# Shaping a minibinder against a loop of Immunity protein 26

A serine in a loop of Immunity protein 26, from Actinomycetes, marks the site discussed here, with a phenylalanine just before it and a helix just after. The binder was an 85-residue minibinder. Every structure and every effect on binding described below was predicted by computation, and none was measured.

Target, possibly one domain of the full protein: MKYRQGDVFSIPVADGMPAAGRVVLKMRGGNILVAVYPERSETVDSVDLERLSVSRPVFTVETMDLFIKNGNWPVLGKWAPAVESPIPVYKTQFEPGGPFYEQHIDGTIGGQLTDEEAVHLKRQKSFSPALVEKALRALQGLEPWLPVFDEMRSGEAV

Starting binder: LFLSDFLLFVLSLVFSTYYPIAKASPDAKVEIDETDKTLVITISIPYEKNGEEWDLLTSFTFNLESGNPGDFYIERGKWRKKDEN

Co-folded model of the target and the binder:
């Protein structure tokens, strides 16, 4: 299935009430940044795009586009007009014990971080689409919450 | 095939991780660590500075409890000091 940056797609959750996601950023090699929203609908066709356009996501994660391409996450063909913010910024270091630098999601390197700034940033992770679905089920209380799922949360949860 | 999409995804992530270090490194190693709950596959590239030996790590963590091999995450840009081994 073809898709574009800004597209809204459906994510299956057990018990047949899908959640919605949005392609925030389309990157190279089938890498995408997606936002996942807390609102669930009774069917794929009942997703309220106007409500989503003002909703805050529960997850903002890098993942593969595999489930969009294979139809597990059907594209709804409708999208909110605005790109969600913020796009995550990560940290990296190039030498053992050396300074940390901002690592941008596209792989470019920003400025050197102070130690205080670096404590509040995470290293870059990417999550399989299956693990995104598992985290969403865990959010709904259907599976155990794993600590790594905290790193999927949107916003300033550190 | 899903395999080719997976390989392209992996190569994209590895390339993004190592691009700023650049030009480097033929001596990558693969390490496998399995418990009853997880499988961790780590690609490590040796790095030496000031007489200290380090590894630059990209790790894939798979959830064995799910029985779904698609159930994984990838962490990159992590350093490990070798003398802790």
């Amino acid at each position: 299935m073809k898709y574009r940056q800004g597209d809204v797609f459906s994510i299956p959750v057990a018990d047949g009430m899908p959640a919605a996601g949005r392609v925030v950023l389309k990157m190279r090699g089938g890498n995408i940044l997606v936002a996942v929203y807390p609102e669930r609908s009774e069917t794929v066709d009942s997703v309220d795009l106007e409500r989503l356009s003002v909703s805050r996501p529960v997850f903002t994660v890098e993942t593969m586009d595999l489930f969009i391409k294979n139809g597990n996450w059907p594209v709804l063909g409708k999208w909110a007009p605005a790109v969600e913010s913020p796009i995550p910024v990560y940290k990296t270091q190039f030498e053992p014990g050396g300074p940390f630098y901002e690592q941008h999601i596209d792989g470019t390197i920003g400025g050197q971080l102070t130690d205080e700034e670096a404590v509040h940033l995470k290293r870059q992770k990417s999550f399989s689409p299956a693990l995104v679905e598992k985290a969403l089920r865990a959010l709904q209380g259907l599976e155990p919450w794993l600590p790594v799922f905290d790193e999927m949360r949107s916003g300033e949860a550190v | 095939l899903f395999l080719s999409d997976f390989l392209l995804f992996v190569l994209s992530l590895v390339f993004s991780t190592y691009y700023p270090i650049a030009k480097a490194s033929p001596d990558a190693k693969v390490e496998i660590d399995e418990t009853d709950k997880t499988l961790v596959i780590t690609i490590s590239i040796p790095y030496e500075k000031n007489g200290e030996e380090w590894d630059l790590l990209t790790s894939f963590t798979f959830n064995l409890e799910s029985g779904n091999p698609g159930d994984f995450y990838i962490e990159r840009g992590k350093w490990r000091k070798k003398d802790e081994n």

That serine was target Ser128. In the starting model, the binder's fourth strand ran alongside target Gln124 to Ser128, pairing backbone to backbone. Binder Tyr47, Trp54 and Trp79 gathered around target Pro96, while the binder's helix reached target Arg28, Asn31 and Met64. Each variant was made from the working design, the best so far, and compared with it.

## The fourth strand and its surroundings

The first variant combined F9Y, K49R, D71E and F72P, and it ranked far worse. Binder Phe9 had rested against target Asn31, Thr63 and Met64, Lys49 had formed a salt bridge with target Glu95, and Phe72 had hydrogen-bonded to the backbone of target Ser128. Asp71 had made only glancing contact. The variant could not be placed reliably on the target. Proline lacks the amide hydrogen used in strand pairing, which makes F72P a plausible cause, although it was not tested alone.

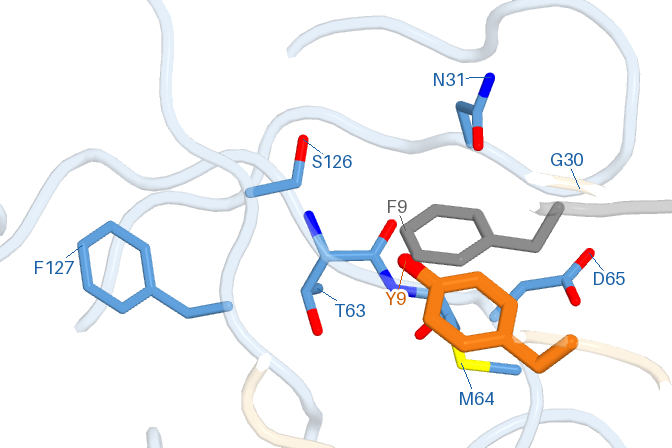
F9Y, with the variant laid onto the earlier design's pose, shows the old side chain in gray, the new one in orange and target residues including Asn31, Thr63 and Met64 in blue. Here and below, any dashes link polar atoms that lie close in one sampled model; some don't hold up in repeat predictions, and the text doesn't count them.

K49Q left predicted binding about the same. The salt bridge to target Glu95 became a hydrogen bond, packing against that residue persisted, and binder Ile21 gained contact with target Phe94. A neutral polar side chain apparently served as well as a charged one. The working design kept its lysine.

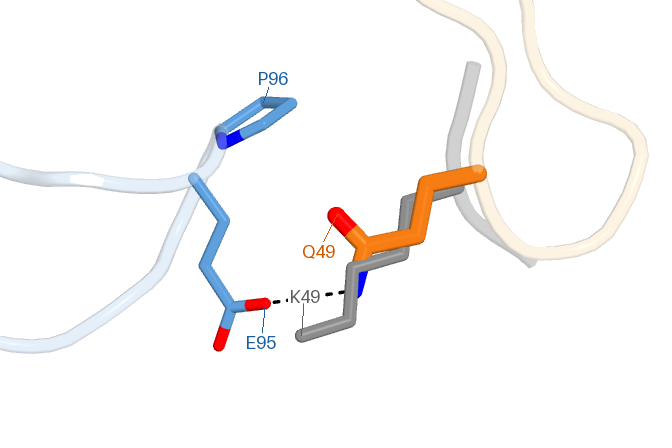
K49Q is shown beside target Glu95 and Pro96.

Together, F9I, S12E, F72Y and E75V reduced predicted binding. With no dependable pose, the new contacts could not be read. Valine could not reproduce the salt bridge from binder Glu75 to target Lys125, but both replaced phenylalanines had also touched the target, so the blame may be shared.

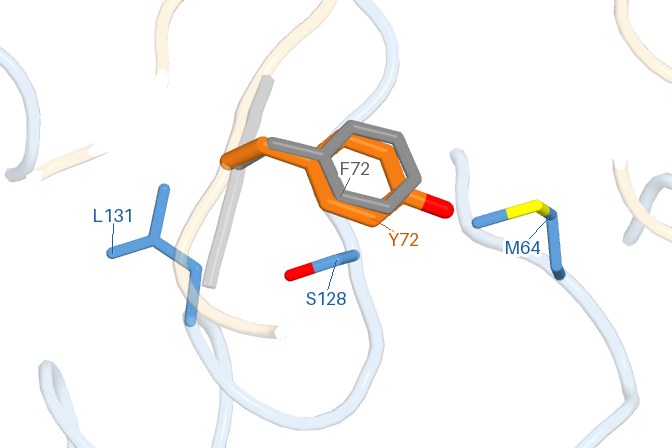
F72Y appears with target Met64, Ser128 and Leu131.

S12E alone made no real difference to the ranking and was not kept. Ser12, in the binder's helix, had only grazed target Arg28 and Gly29, and glutamate found no lasting partner. Binder Arg76 also stopped packing against target Gln124. This suggests that the previous loss involved the other mutations.

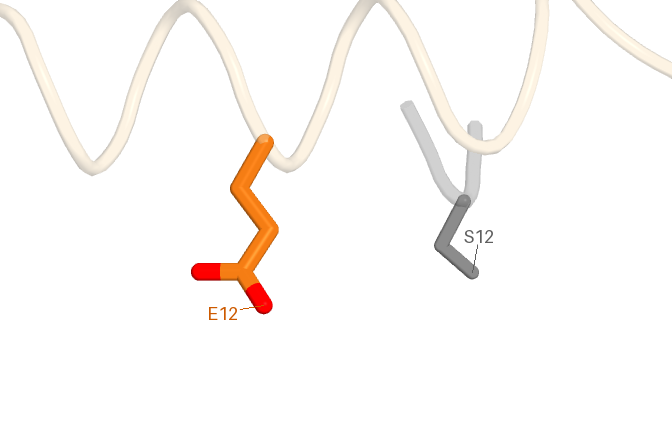
S12E is shown with the old binder laid onto the new pose and no target residue near enough to draw.

With I74V, predicted binding was essentially unchanged, and isoleucine stayed. Both residues paired with the backbone of target Ser126. That bond uses main-chain atoms, which probably explains why a slightly shorter side chain was tolerated.

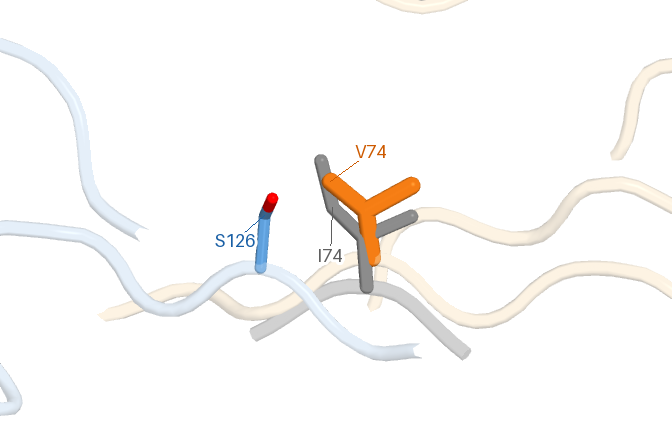
I74V is drawn next to target Ser126.

E75R, one position along the strand, greatly reduced predicted binding. Glutamate had lain against target Lys125 and formed a salt bridge with it, whereas the arginine variant had no convincing placement. The likely reason is that reversing the charge turned attraction into repulsion, on a target loop that also carries Arg123.

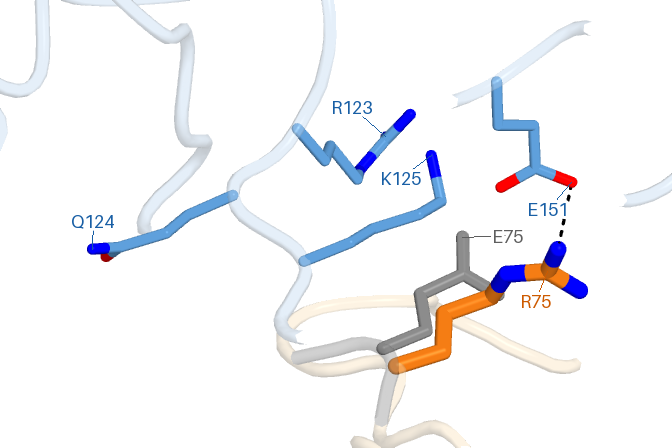
E75R is shown among target Arg123, Gln124, Lys125 and Glu151.

A variant carrying F2I, L8E, Y47S and F72M ranked worse. The original residues had touched target Leu66, Gly29, Pro96 and Ser128, respectively, and the new complex was too uncertain to interpret. Losing several aromatic rings may have cost packing, but no single mutation can be blamed. The starting binder remained the working design.

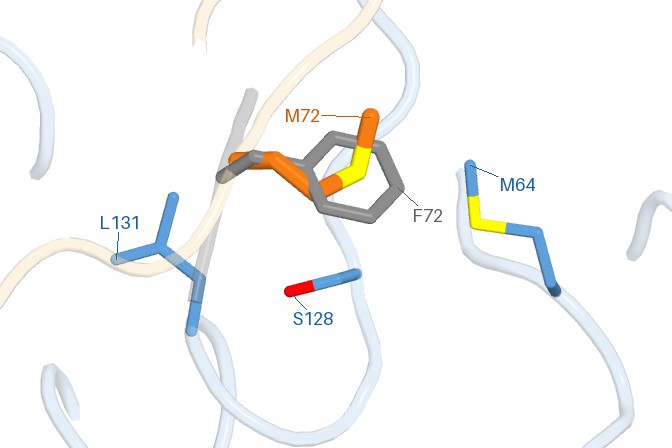
F72M appears alongside target Met64, Ser128 and Leu131.

## The target helix and the rim of the site

D71I improved predicted binding and entered the working design. In the binder loop leading into the fourth strand, aspartate had only skimmed target Ser128, Ala130, Leu131 and Lys134. Isoleucine settled against Ala130, Leu131 and Lys134. Alanine, leucine and the hydrocarbon stem of lysine can form a greasy patch, which probably suits a branched nonpolar side chain better than a carboxylate that is costly to strip of water.

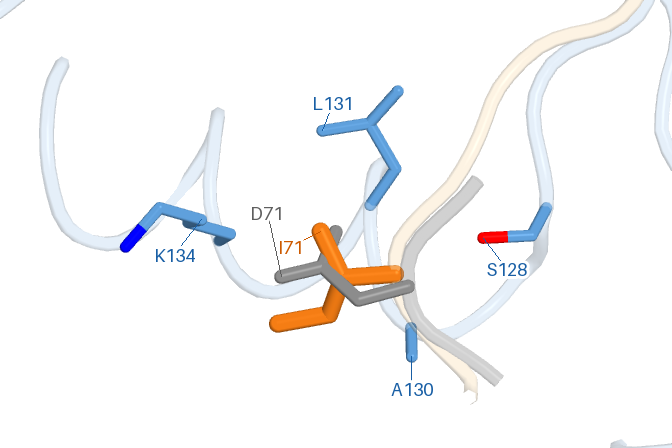
D71I is shown with target Ser128, Ala130, Leu131 and Lys134.

The K78E variant ranked about level with the working design and was set aside. Lysine, late in the fourth strand, had scarcely reached target Arg123. Glutamate packed against it without forming a salt bridge, and binder Ile21 picked up target Phe94. A better charge match on paper brought no clear gain.

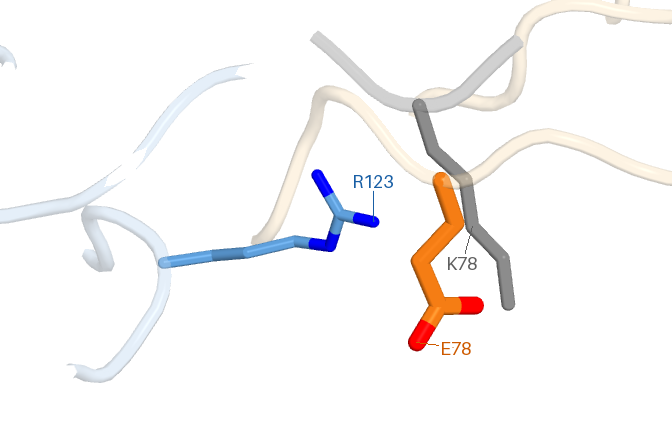
K78E is drawn beside target Arg123.

Y19F had no appreciable effect on predicted binding and was not carried forward. Neither ring at this position in the binder's helix held a steady contact with the target, so the hydroxyl presumably contributed little.

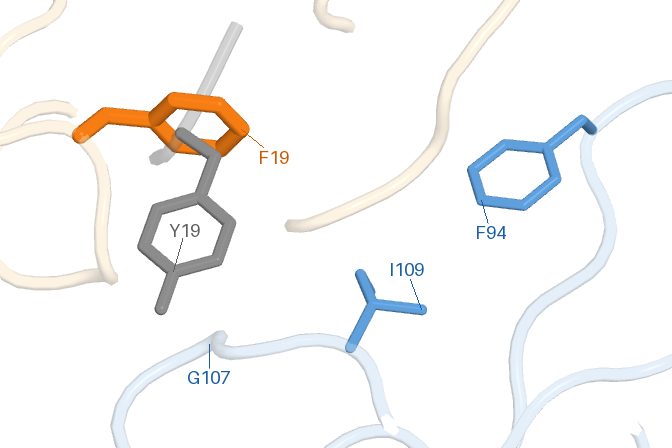
Y19F appears with target Phe94, Gly107 and Ile109.

Combining V10W, Y19W, G70N and F72L made the design rank far worse. Binder Val10 and Tyr19 had lacked stable target contacts, while Gly70 and Phe72 had both hydrogen-bonded to target Ser128 through their backbones. No trustworthy pose emerged. Asparagine may have distorted the loop, leucine may have packed less well, or the bulky tryptophans may have disturbed the binder's fold.

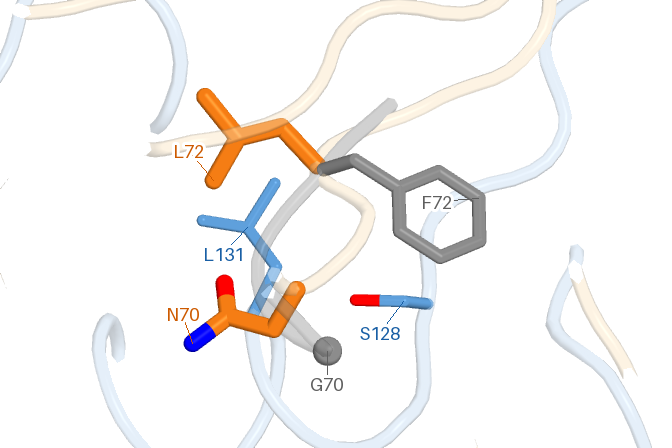
F72L and G70N are shown with target Ser128 and Leu131.

Predicted binding was reduced by N68G, which was dropped. This binder loop asparagine had lightly brushed target Ala130, and glycine kept no steady contact. So small a change in contacts hardly explains the result, though glycine may have loosened the loop carrying Gly70 and Ile71.

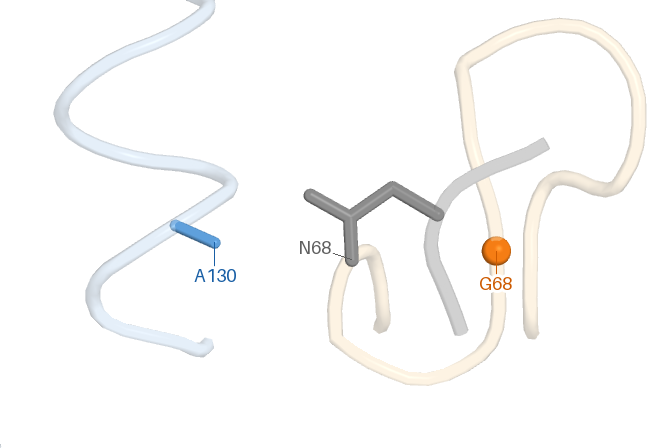
N68G is drawn near target Ala130.

N63D ranked better and joined the working design. On the binder's third strand, asparagine had made only marginal contact with target Lys134 and Leu146. Aspartate formed a salt bridge with Lys134, and elsewhere binder Lys49 gained packing against target Pro96. Since asparagine and aspartate are nearly the same size, charge is the likely explanation. Target Lys134 now had both a nonpolar neighbor in binder Ile71 and an acidic partner.

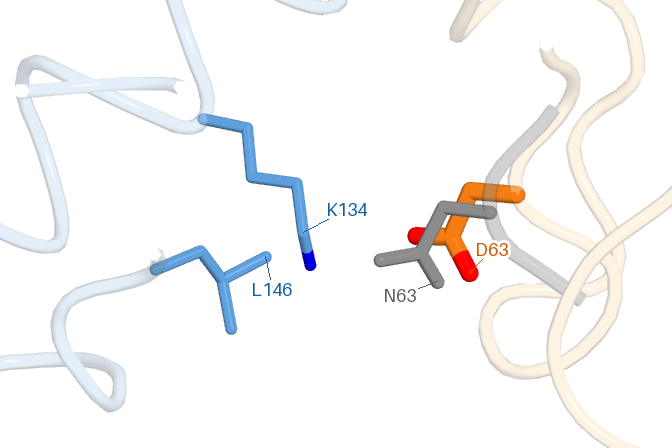
N63D appears with target Lys134 and Leu146.

## The binder's framework and its contact strand

The set A24E, S25N, D33E and S44A improved predicted binding, and all four were kept. These positions lay in the binder's helix, the following loop and the first two strands. None touched the target steadily before or after, so the contacts do not explain the gain. An effect on the binder's own fold is possible.

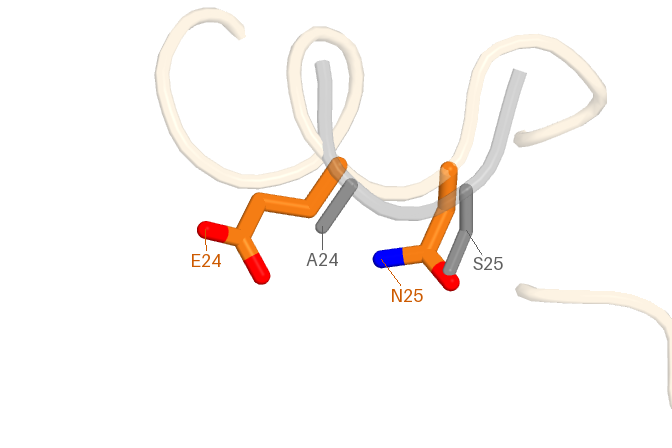
A24E and S25N are shown with no target residue close enough to draw.

Y47W, I71V, I74F and R76H together left the ranking about where it was, and none was adopted. Tryptophan kept tyrosine's contact with target Pro96. Valine held on to target Ala130 and Leu131 but lost Lys134. Phenylalanine preserved the backbone bond to target Ser126 and added packing there, while histidine gave up arginine's faint contact with target Arg123 and Gln124. Each mutation may have been neutral, or small gains and losses may have cancelled.

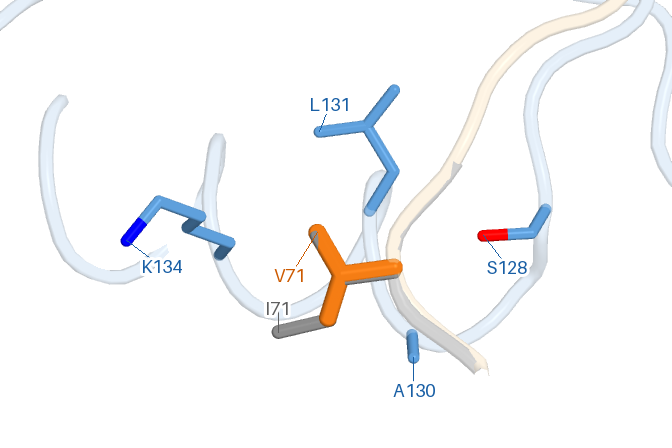
I71V is drawn with target Ser128, Ala130, Leu131 and Lys134.

A variant with V10A, S12L, S59T and K78E ranked better and became the working design. Binder positions 10 and 12 in the helix and 59 in the third strand had no persistent target contact in either form. Position 78 lay against target Arg123 both as lysine and as glutamate. The contacts offer no clear explanation, and K78E alone had been neutral in an earlier background, so the credit belongs to the set.

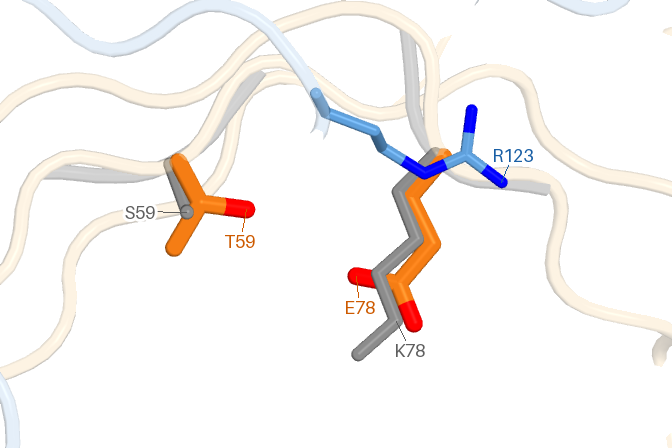
K78E and S59T appear with target Arg123.

I71D, which restored the starting residue, reduced predicted binding and was rejected. Packing against target Ala130, Leu131 and Lys134 faded to a light touch, and a new contact between binder Ile74 and target Met64 did not make up for it. This reversal supports the inference that the patch prefers a nonpolar side chain.

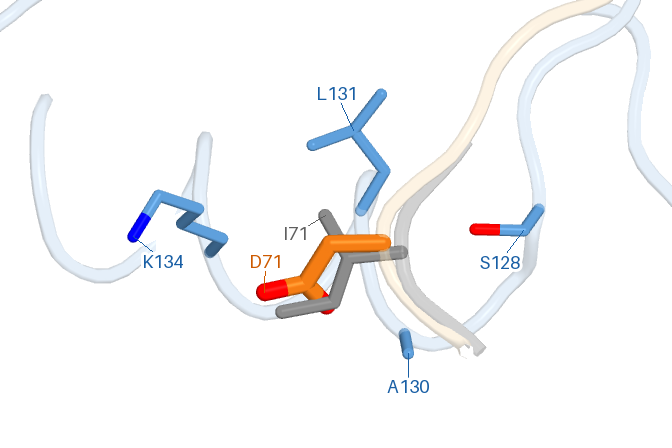
I71D is shown beside target Ser128, Ala130, Leu131 and Lys134.

## The whole interface

The best design overall carried V10A, S12L, A24E, S25N, D33E, S44A, S59T, N63D, D71I and K78E. It ranked far better than the starting binder, and its interface was predicted with confidence.

Final binder: LFLSDFLLFALLLVFSTYYPIAKENPDAKVEIEETDKTLVITIAIPYEKNGEEWDLLTTFTFDLESGNPGIFYIERGEWRKKDEN

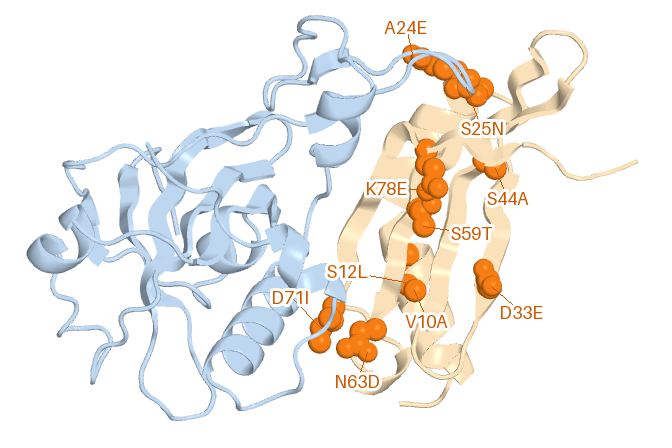
The whole final complex shows the target in pale blue and the binder in pale orange, with side chains that differ from the start as orange spheres.

The predictions favor a binder strand that pairs with target Ser126 and Ser128 through the backbones of positions 74 and 72, with Gly70 also bonding to Ser128. The clearest side-chain preferences were a branched hydrophobic residue at 71 against the target helix, an aspartate at 63 for target Lys134, and a glutamate at 75 for target Lys125.

Aromatic residues supplied much of the remaining modelled interface, although none was tested alone. Binder Phe72 lay against target Met64, Tyr73 against target Lys125, Phe127, Leu131 and Val148, and Tyr47, Trp54 and Trp79 around target Pro96. Binder positions 49, 74 and 78 tolerated the single substitutions tried.

The predictions argue against arginine at 75, aspartate at 71 and glycine at 68. They also suggest leaving Phe72 in place, since every variant that replaced it ranked worse, though always in company with other mutations.